# Fitting an antibody to the putative HNH nuclease YajD

## The starting interface

The starting design is an antibody Fv that sits across a largely helical face of YajD, a putative HNH nuclease from Bacillota. All structures and changes in binding here are predictions, not measurements.

Target sequence: MARHPEVYKNKQWEPARQFVIIRANGLCEECHAKGIIKPGKEVDHIIELTDANKHDWNIAYNPENLQYLCTDCHNHKSGRSTGLQDFLIPPISQEGS

Starting design: VH: QVQLVQSGAEVKKPGSSVKVSCKASGGTLRPNPVSWVRQAPGQGLEWMGWISTIFGKTNYAQKFQGRVIITADESSNTAYMELNSLKSEDTAVYYCAKRDYFFEYVGGKRSLRTTDIWGQGTMVTVSS VL: DIVLTQTPLSLPVSLGDQASISCRSSQSLGSPGSFNSLHWYLQKPGQSPKLLIYKISNRASGVPDRFSGSGSGTDFTLKISRVEAEDLGVYFCSQNQFFGPITFGAGTKLELK

Folding the sequences together gives this model.
Amino acid sequence: MARHPEVYKNKQWEPARQFVIIRANGLCEECHAKGIIKPGKEVDHIIELTDANKHDWNIAYNPENLQYLCTDCHNHKSGRSTGLQDFLIPPISQEGS
Amino acid sequence: QVQLVQSGAEVKKPGSSVKVSCKASGGTLRPNPVSWVRQAPGQGLEWMGWISTIFGKTNYAQKFQGRVIITADESSNTAYMELNSLKSEDTAVYYCAKRDYFFEYVGGKRSLRTTDIWGQGTMVTVSS
Amino acid sequence: DIVLTQTPLSLPVSLGDQASISCRSSQSLGSPGSFNSLHWYLQKPGQSPKLLIYKISNRASGVPDRFSGSGSGTDFTLKISRVEAEDLGVYFCSQNQFFGPITFGAGTKLELK
Repeated sequence: MARHPEVYKNKQWEPARQFVIIRANGLCEECHAKGIIKPGKEVDHIIELTDANKHDWNIAYNPENLQYLCTDCHNHKSGRSTGLQDFLIPPISQEGS
Repeated sequence: QVQLVQSGAEVKKPGSSVKVSCKASGGTLRPNPVSWVRQAPGQGLEWMGWISTIFGKTNYAQKFQGRVIITADESSNTAYMELNSLKSEDTAVYYCAKRDYFFEYVGGKRSLRTTDIWGQGTMVTVSS
Repeated sequence: DIVLTQTPLSLPVSLGDQASISCRSSQSLGSPGSFNSLHWYLQKPGQSPKLLIYKISNRASGVPDRFSGSGSGTDFTLKISRVEAEDLGVYFCSQNQFFGPITFGAGTKLELK
């Protein structure tokens, strides 16, 4: 489960997590953007961590690369096919997000 | 809607210090960083540094390292920029600014939107 | 550090003209997996800067569609399809990342001939 555990043990993880939860008002950001009120559960990386990028703070701890998701939205991202991915987690309109 | 209100204009002598305040109203300083940017008369914009209280970090432009101190007081929703050892070339308008990020849904796609909030500016005049 | 070079520094126009302002970055911006990006500001006399375009091509709220941003890599352009009097002022490009320093171009003054 914890791929790249050093990222989540770094002292910057909890501030980054709190940033995103505050921004989200405790709600799943994917659901809320669709008009559905549902509590969030996990802070998730939009661009996934890799061995090459995990040490870049603008990837690992940048709130622009983080989202607060409920379990259902998180599971869809984790197990999704290409077609499903296009509907559930659209690309950010801003470059690099 | 957050607004940033800065302290009033100041006239200073060379060698002294100035401390400009930047108070958030209609919201809080957290979670976004607050940047300080100055502009000398007729000149461009010059970034001085930022503070993030949630990350417990400051970042200063090299030009100002050692002369600038950026702080914040979350209980008063106020950020401060202190510039020491003033010279006449430090005469400028000093701005605080923060960038707000939020997600919205457009046509079934999530997009990250950005807004900037700038203070009104504080004129600091350094003259003998 | 990233350096932004704007051209021209002064752009005289007549109302109704198309205007084009260039910003060149010393490093590539907006690559996939990167969160640095280029933004455009307008500053009118006596006012704070106002965000026009964020992340290369996105118009900020309330910005008319006569403003457009484009570019990739190191070359970026702001275009105004039909200049109006309210568009006069100084345009700055800027770049940042969340944890990085912020950089501004020197500015382009858009002014009447």

H: and L: mark the antibody's heavy and light chains, each numbered sequentially; unprefixed residues are the target's. CDR-H1 and CDR-H2 gather around Phe19, CDR-H3 stretches from Glu64 to Lys34, and the light chain covers Ile47 and much of Trp57 to Asn65. Each trial alters the template, meaning the best design so far.

## Around Phe19 and Ile47

H:Pro31 rests on Phe19 and Ile22, while H:Gly108 and H:Thr114 have no steady contact. Changing H:Pro31 to Ala, H:Gly108 to Tyr and H:Thr114 to Gly leaves predicted binding about equal: true or false?

False; it is worse. The pose shifts, H:Ala31 misses Ile22, H:Tyr108 only grazes Ile89 and Pro90, and L:Phe99 loses Asn58. Removing proline may loosen CDR-H1.

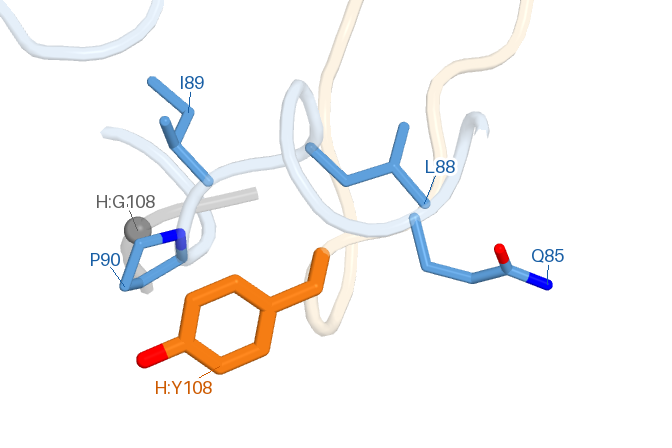
H:Gly108 to Tyr near Ile89 and Pro90, with the old side chain gray, the new orange and target residues blue. Only one of the repeated predictions is pictured each time, with dashes for its possible hydrogen bonds; the text goes by what most predictions agree on, which may be fewer bonds.

L:Phe35 lies against Ile47, Ile59, Glu64 and Asn65; L:Asn58 has no steady contact. Does changing L:Phe35 to Tyr and L:Asn58 to Glu give a binder at least as good as the template?

No, it is predicted to fall far short, with no reliable pose. A hydroxyl may sit badly among the isoleucines, or the added charge may be responsible.

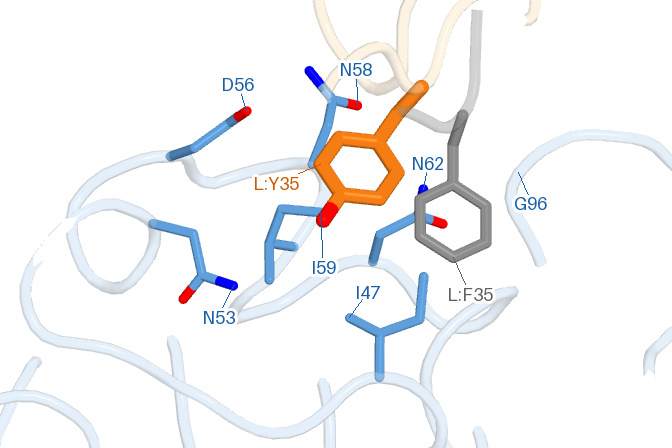
L:Phe35 to Tyr, overlaid near Ile47 and Ile59.

## CDR-H3 and its neighbours

H:Tyr101 hydrogen-bonds to Glu64, and H:Arg110 to Gln67. Is binding affected by changing H:Tyr101 to Phe and H:Arg110 to Leu?

It seems so: predicted binding improves, and both enter the template. H:Phe101 packs against Phe19, Arg23, Pro63 and Glu64, and H:Leu110 against Glu30. Burying nonpolar surface may outweigh the lost hydrogen bonds, including one between L:Phe99 and Asn58.

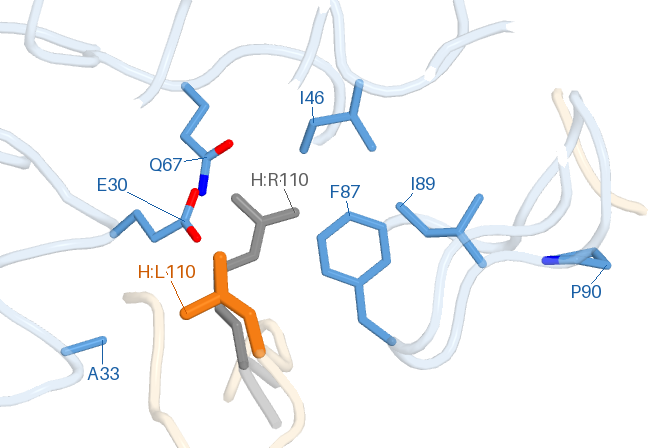
H:Arg110 to Leu near Glu30 and Gln67.

H:Tyr105 touches Ala33 and Lys34, L:Ser37 has no steady contact, and L:Phe98 meets Phe19, Asn62 and Pro63. Does changing H:Tyr105 to Phe, L:Ser37 to Ile and L:Phe98 to Leu reduce predicted binding?

Yes, and the pose shifts. H:Phe105 keeps its partners and L:Ile37 finds none, but L:Leu98 retains only Pro63, suggesting that leucine is too small here.

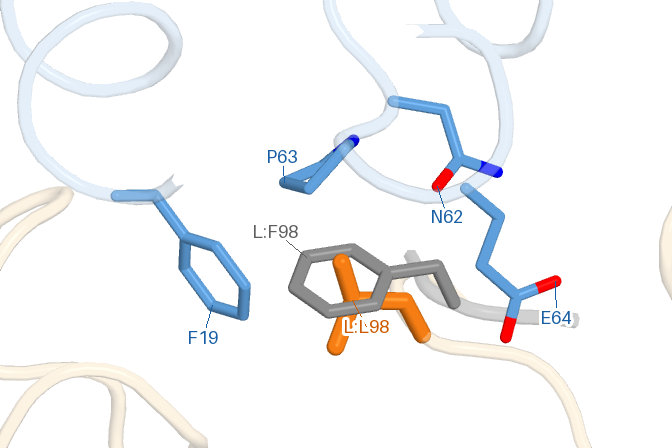
L:Phe98 to Leu near Phe19, Asn62 and Pro63.

H:Phe55 covers Pro15, Ala16 and Pro63; H:Lys109 has no steady partner. With H:Phe55 to Ala and H:Lys109 to Tyr, variant and template bind about equally: true or false?

False; the variant is predicted to be far worse, and its placement is uncertain. Alanine probably leaves this nonpolar patch uncovered.

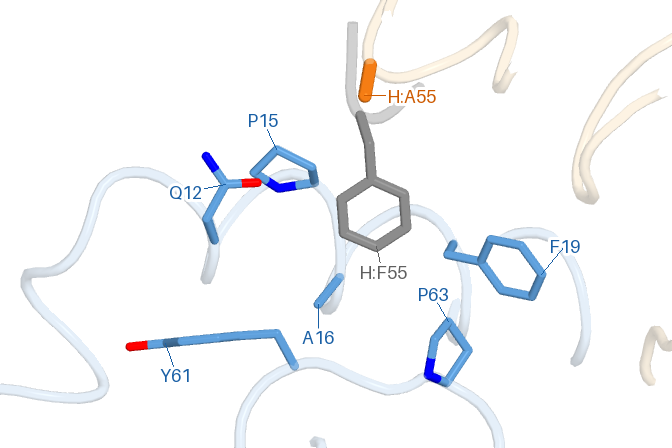
H:Phe55 to Ala, overlaid near Pro15, Ala16 and Pro63.

H:Leu110 leans on Glu30, while H:Thr114 stays clear of the target. Do H:Leu110 to Tyr and H:Thr114 to Ile at least match the template?

No, predicted binding is much weaker, with no dependable pose. Either larger side chain might disturb the shape of CDR-H3.

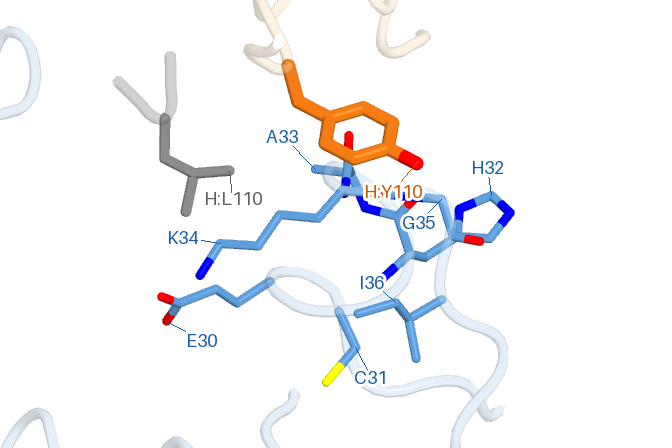
H:Leu110 to Tyr, overlaid near Glu30 and Lys34.

H:Glu104 only brushes Ala33, as L:Gln97 now does Asn58. Do H:Glu104 to Gly and L:Gln97 to Leu affect binding?

They seem to: predicted binding improves, and both are carried forward. H:Gly104 still just brushes Ala33, but L:Leu97 packs against Asn58, and L:Phe98 and L:Phe99 regain backbone hydrogen bonds to it. Better seating of CDR-L3 may explain the gain, although H:Phe101 loses Phe19, Arg23 and Pro63.

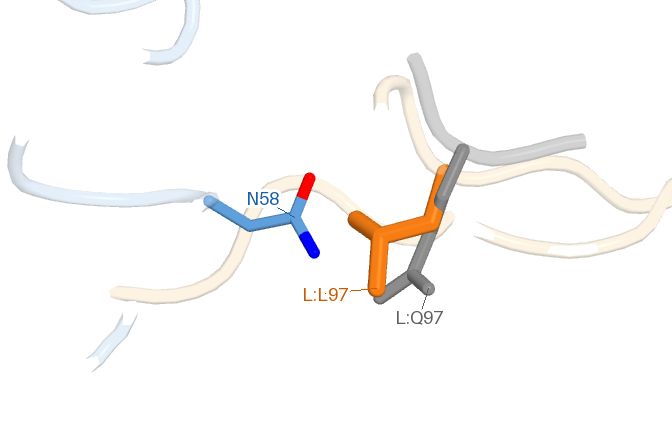
L:Gln97 to Leu beside Asn58.

## The Ile46 and Glu64 patches

H:Asn32 rests on Phe19, H:Pro33 grazes it, and H:Phe103 contacts Glu29, Ile46 and Gln67. Do H:Asn32 to Trp, H:Pro33 to Met and H:Phe103 to His reduce predicted binding?

Yes, greatly. H:Trp32 hardly reaches Phe19, and H:Met33 has no steady contact. H:His103 keeps Ile46 and hydrogen-bonds to the Glu64 backbone, but H:Tyr105 and H:Leu110 lose their partners, suggesting that CDR-H3 is displaced.

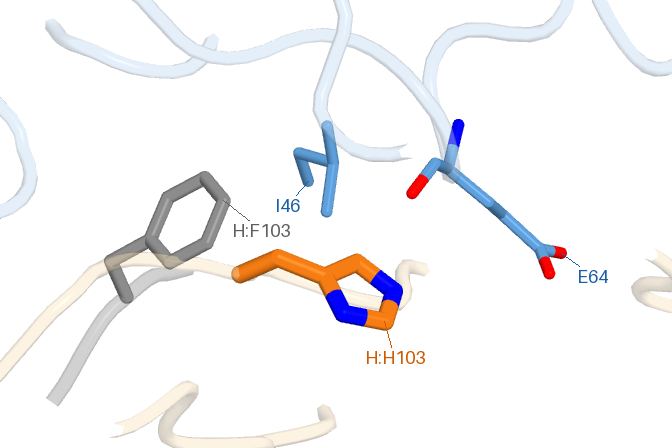
H:Phe103 to His near Ile46 and Glu64.

Starting from those same contacts, changing H:Pro33 to Phe and H:Phe103 to Glu leaves predicted binding about equal: true or false?

False; it is far worse. The pose moves, neither new residue holds the target, and H:Phe101 and H:Tyr105 let go. A carboxylate probably suits neither nonpolar Ile46 nor acidic Glu29.

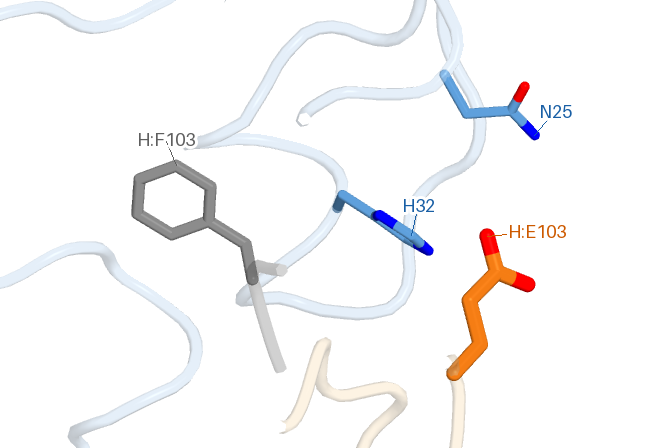
H:Phe103 to Glu, overlaid with Asn25 and His32 shown.

H:Lys57 lies on Trp57, H:Phe103 on the Ile46 patch, and L:Phe98 on Phe19, Asn62 and Pro63. Can H:Lys57 to Asn, H:Phe103 to Pro and L:Phe98 to Leu at least equal the template?

No, the prediction falls far short and settles on no clear pose. All three side chains shrink, plausibly weakening separate patches at once.

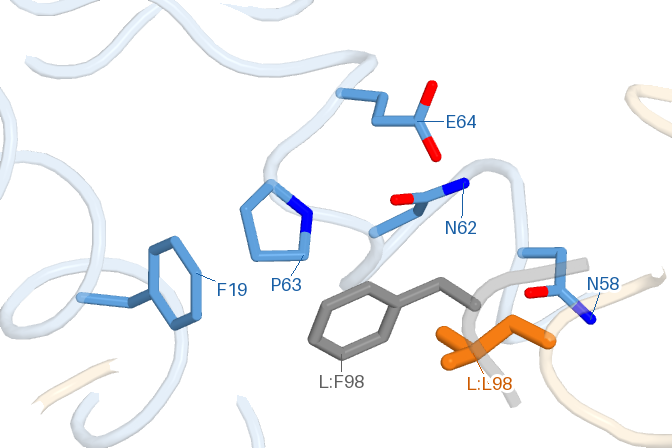
L:Phe98 to Leu, overlaid near Phe19 and Pro63.

H:Phe101 and H:Leu112 both press against Glu64. Does changing H:Phe101 to Gln and H:Leu112 to Glu affect binding?

It seems to: predicted binding weakens sharply, and the pose is uncertain. Both changes remove nonpolar surface, and the new glutamate may repel Glu64.

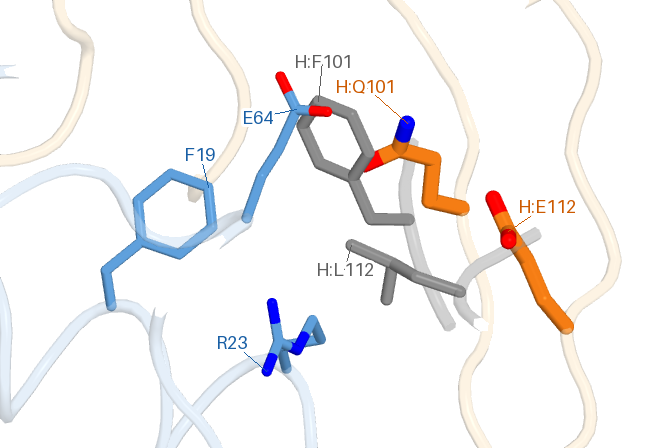
H:Phe101 to Gln and H:Leu112 to Glu, overlaid near Phe19, Arg23 and Glu64.

H:Asn32 touches Phe19, H:Leu110 touches Glu30, and L:Lys55 forms a salt bridge with Glu64. Do H:Asn32 to Ile, H:Leu110 to Ile and L:Lys55 to Gly reduce predicted binding?

Yes, severely, leaving no trustworthy pose. Glycine cannot form the salt bridge, and isoleucine's early branching may strain either heavy-chain loop.

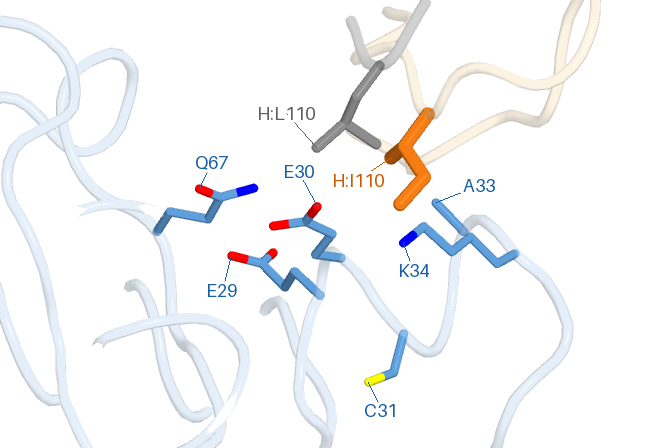
H:Leu110 to Ile, overlaid near Glu30.

## CDR-H2 and the light-chain loops

H:Phe55 covers the Pro15 patch and H:Leu112 meets Glu64, while L:Phe99 lies against Trp57, Asn58 and Tyr61. With H:Phe55 to Ala, H:Leu112 to Gln and L:Phe99 to Met, predicted binding stays about equal: true or false?

False; it is far worse, and no convincing pose emerges. Losing the rings and the leucine probably strips away too much hydrophobic packing.

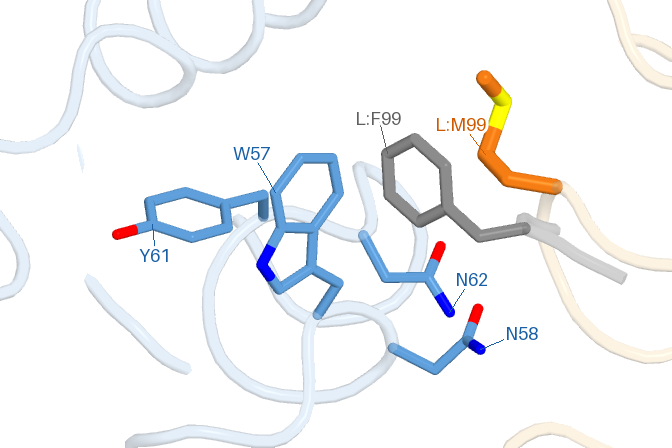
L:Phe99 to Met, overlaid near Trp57 and Tyr61.

H:Phe55 and H:Phe103 occupy the Pro15 and Ile46 patches, respectively. Do H:Phe55 to Ser and H:Phe103 to Gly give a binder at least as good as the template?

No, it is predicted to be much poorer. In a shifted pose, H:Ser55 hydrogen-bonds to Gln12, H:Gly103 skims Arg23, and H:Pro31 leaves Phe19 and Ile22. The new polar contacts apparently cannot replace the rings.

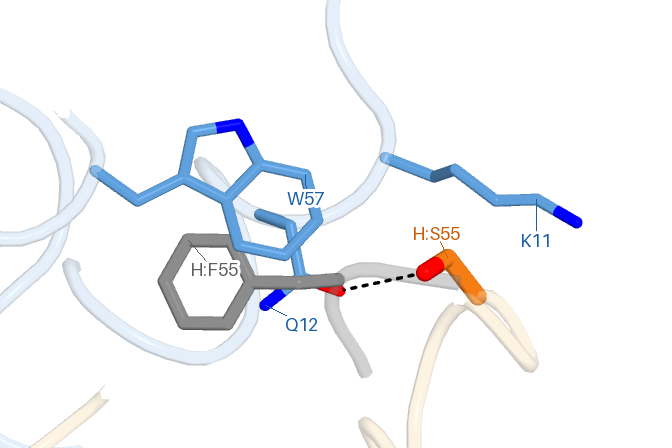
H:Phe55 to Ser, overlaid near Lys11, Gln12 and Trp57.

H:Lys57 rests on Trp57; H:Ser111 and H:Thr114 have no steady contact. Is binding affected by H:Lys57 to Met, H:Ser111 to Thr and H:Thr114 to Tyr?

It seems so: predicted binding improves, and all three join the template. H:Met57 keeps Trp57 without carrying a charge, while H:Thr111 stays clear. H:Tyr114 packs against Glu64 and hydrogen-bonds to it, perhaps standing in for the L:Lys55 salt bridge, which disappears. H:Phe101 also recovers Phe19, Arg23 and Pro63, so no single change can take the credit.

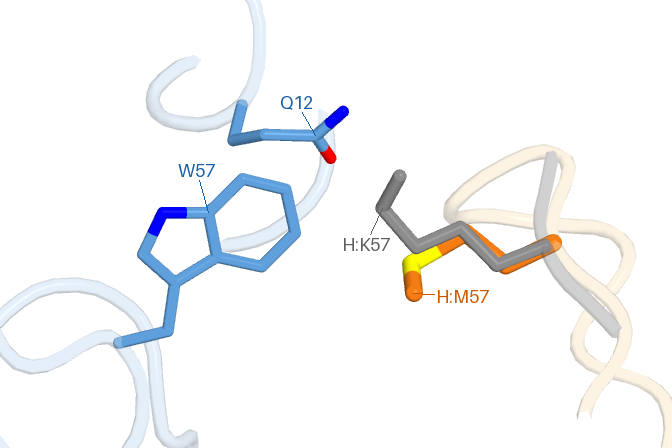
H:Lys57 to Met near Gln12 and Trp57.

L:Phe35 contacts Ile47, Ile59, Glu64 and Asn65, and L:Leu97 contacts Asn58. Do L:Phe35 to Leu and L:Leu97 to Ile reduce predicted binding?

No, it holds about level, and the template stays unchanged. L:Ile97 keeps Asn58, while L:Leu35 keeps only Ile47 and Asn65. Nonpolar cover there may be enough without a ring.

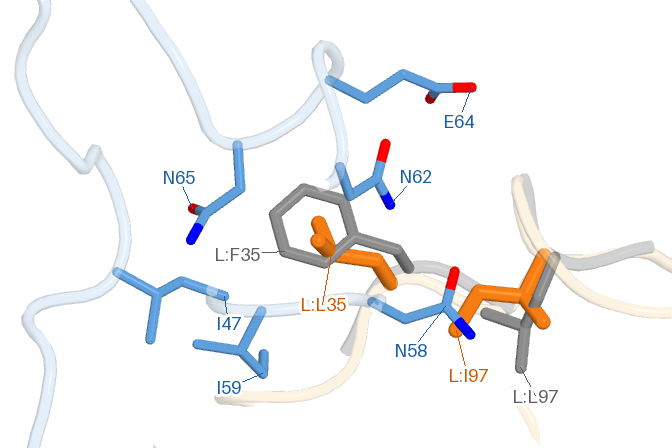
L:Phe35 to Leu and L:Leu97 to Ile near Ile47, Asn58 and Asn65.

H:Phe55 still spans Pro15, Ala16 and Pro63, and H:Leu112 still meets Glu64. With H:Phe55 to Ile and H:Leu112 to Ala, variant and template bind about equally: true or false?

False; the variant is predicted to be far weaker. H:Ile55 scarcely reaches Pro15, H:Ala112 loses Glu64, and L:Phe98 loses its hydrogen bond to Asn58. Both replacements are nonpolar, so size and shape probably matter too.

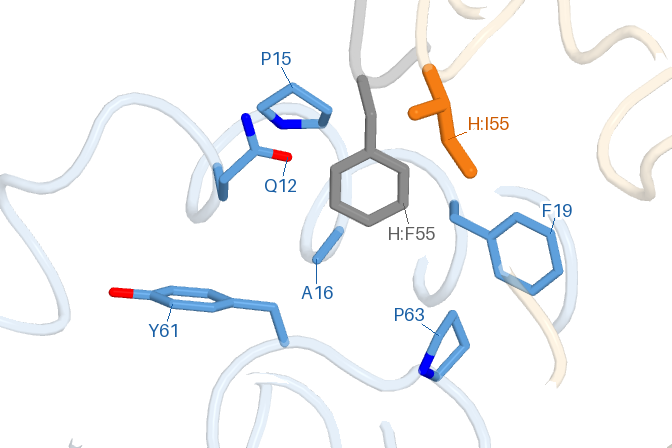
H:Phe55 to Ile near Pro15, Ala16 and Pro63.

H:Phe101 and L:Phe98 share Phe19 and Pro63; the former also touches Arg23 and Glu64, the latter Asn58 and Asn62. Do H:Phe101 to Trp and L:Phe98 to Tyr at least match the template?

No, predicted binding falls short. Both keep their partners, though H:Phe102 loses its contact with Arg23. The contacts explain little here; crowding is one possibility.

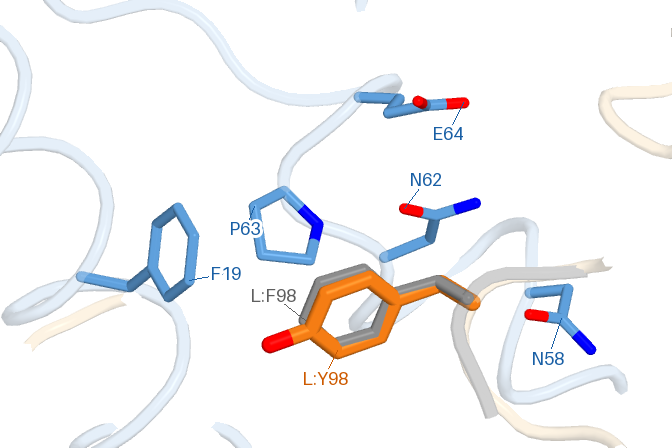
L:Phe98 to Tyr near Phe19, Asn62 and Pro63.

## What this target wants

The best design is predicted to bind far better than the start. It carries H:Lys57 to Met, H:Tyr101 to Phe, H:Glu104 to Gly, H:Arg110 to Leu, H:Ser111 to Thr, H:Thr114 to Tyr and L:Gln97 to Leu.

Final design: VH: QVQLVQSGAEVKKPGSSVKVSCKASGGTLRPNPVSWVRQAPGQGLEWMGWISTIFGMTNYAQKFQGRVIITADESSNTAYMELNSLKSEDTAVYYCAKRDFFFGYVGGKLTLRYTDIWGQGTMVTVSS VL: DIVLTQTPLSLPVSLGDQASISCRSSQSLGSPGSFNSLHWYLQKPGQSPKLLIYKISNRASGVPDRFSGSGSGTDFTLKISRVEAEDLGVYFCSQNLFFGPITFGAGTKLELK

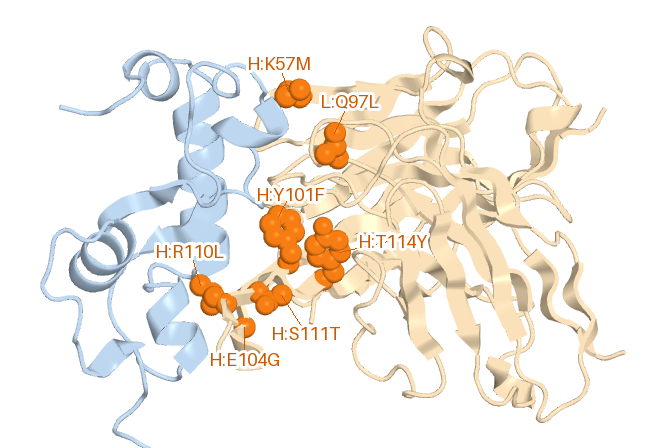
The whole final complex, with the target pale blue, the binder pale orange and changed side chains as orange spheres.

The predictions favor broad nonpolar packing, though changes always came in groups, so each position's role is inferred. Phenylalanine suits H:55 over Pro15, H:103 over Ile46, and H:101 and L:98 around Phe19 and Pro63. L:Phe99 covers Trp57 and Tyr61, and shares with L:Phe98 the backbone hydrogen bonding to Asn58.

Around these rings, the models favor methionine at H:57, leucine at H:110 and H:112, and a tyrosine at H:114 that bonds to Glu64. L:35 accepts phenylalanine or leucine, and L:97 leucine or isoleucine.

They argue against shrinking the central rings, enlarging H:101 and L:98 together, replacing the CDR-H1 prolines, or placing acidic side chains near Glu29 and Glu64.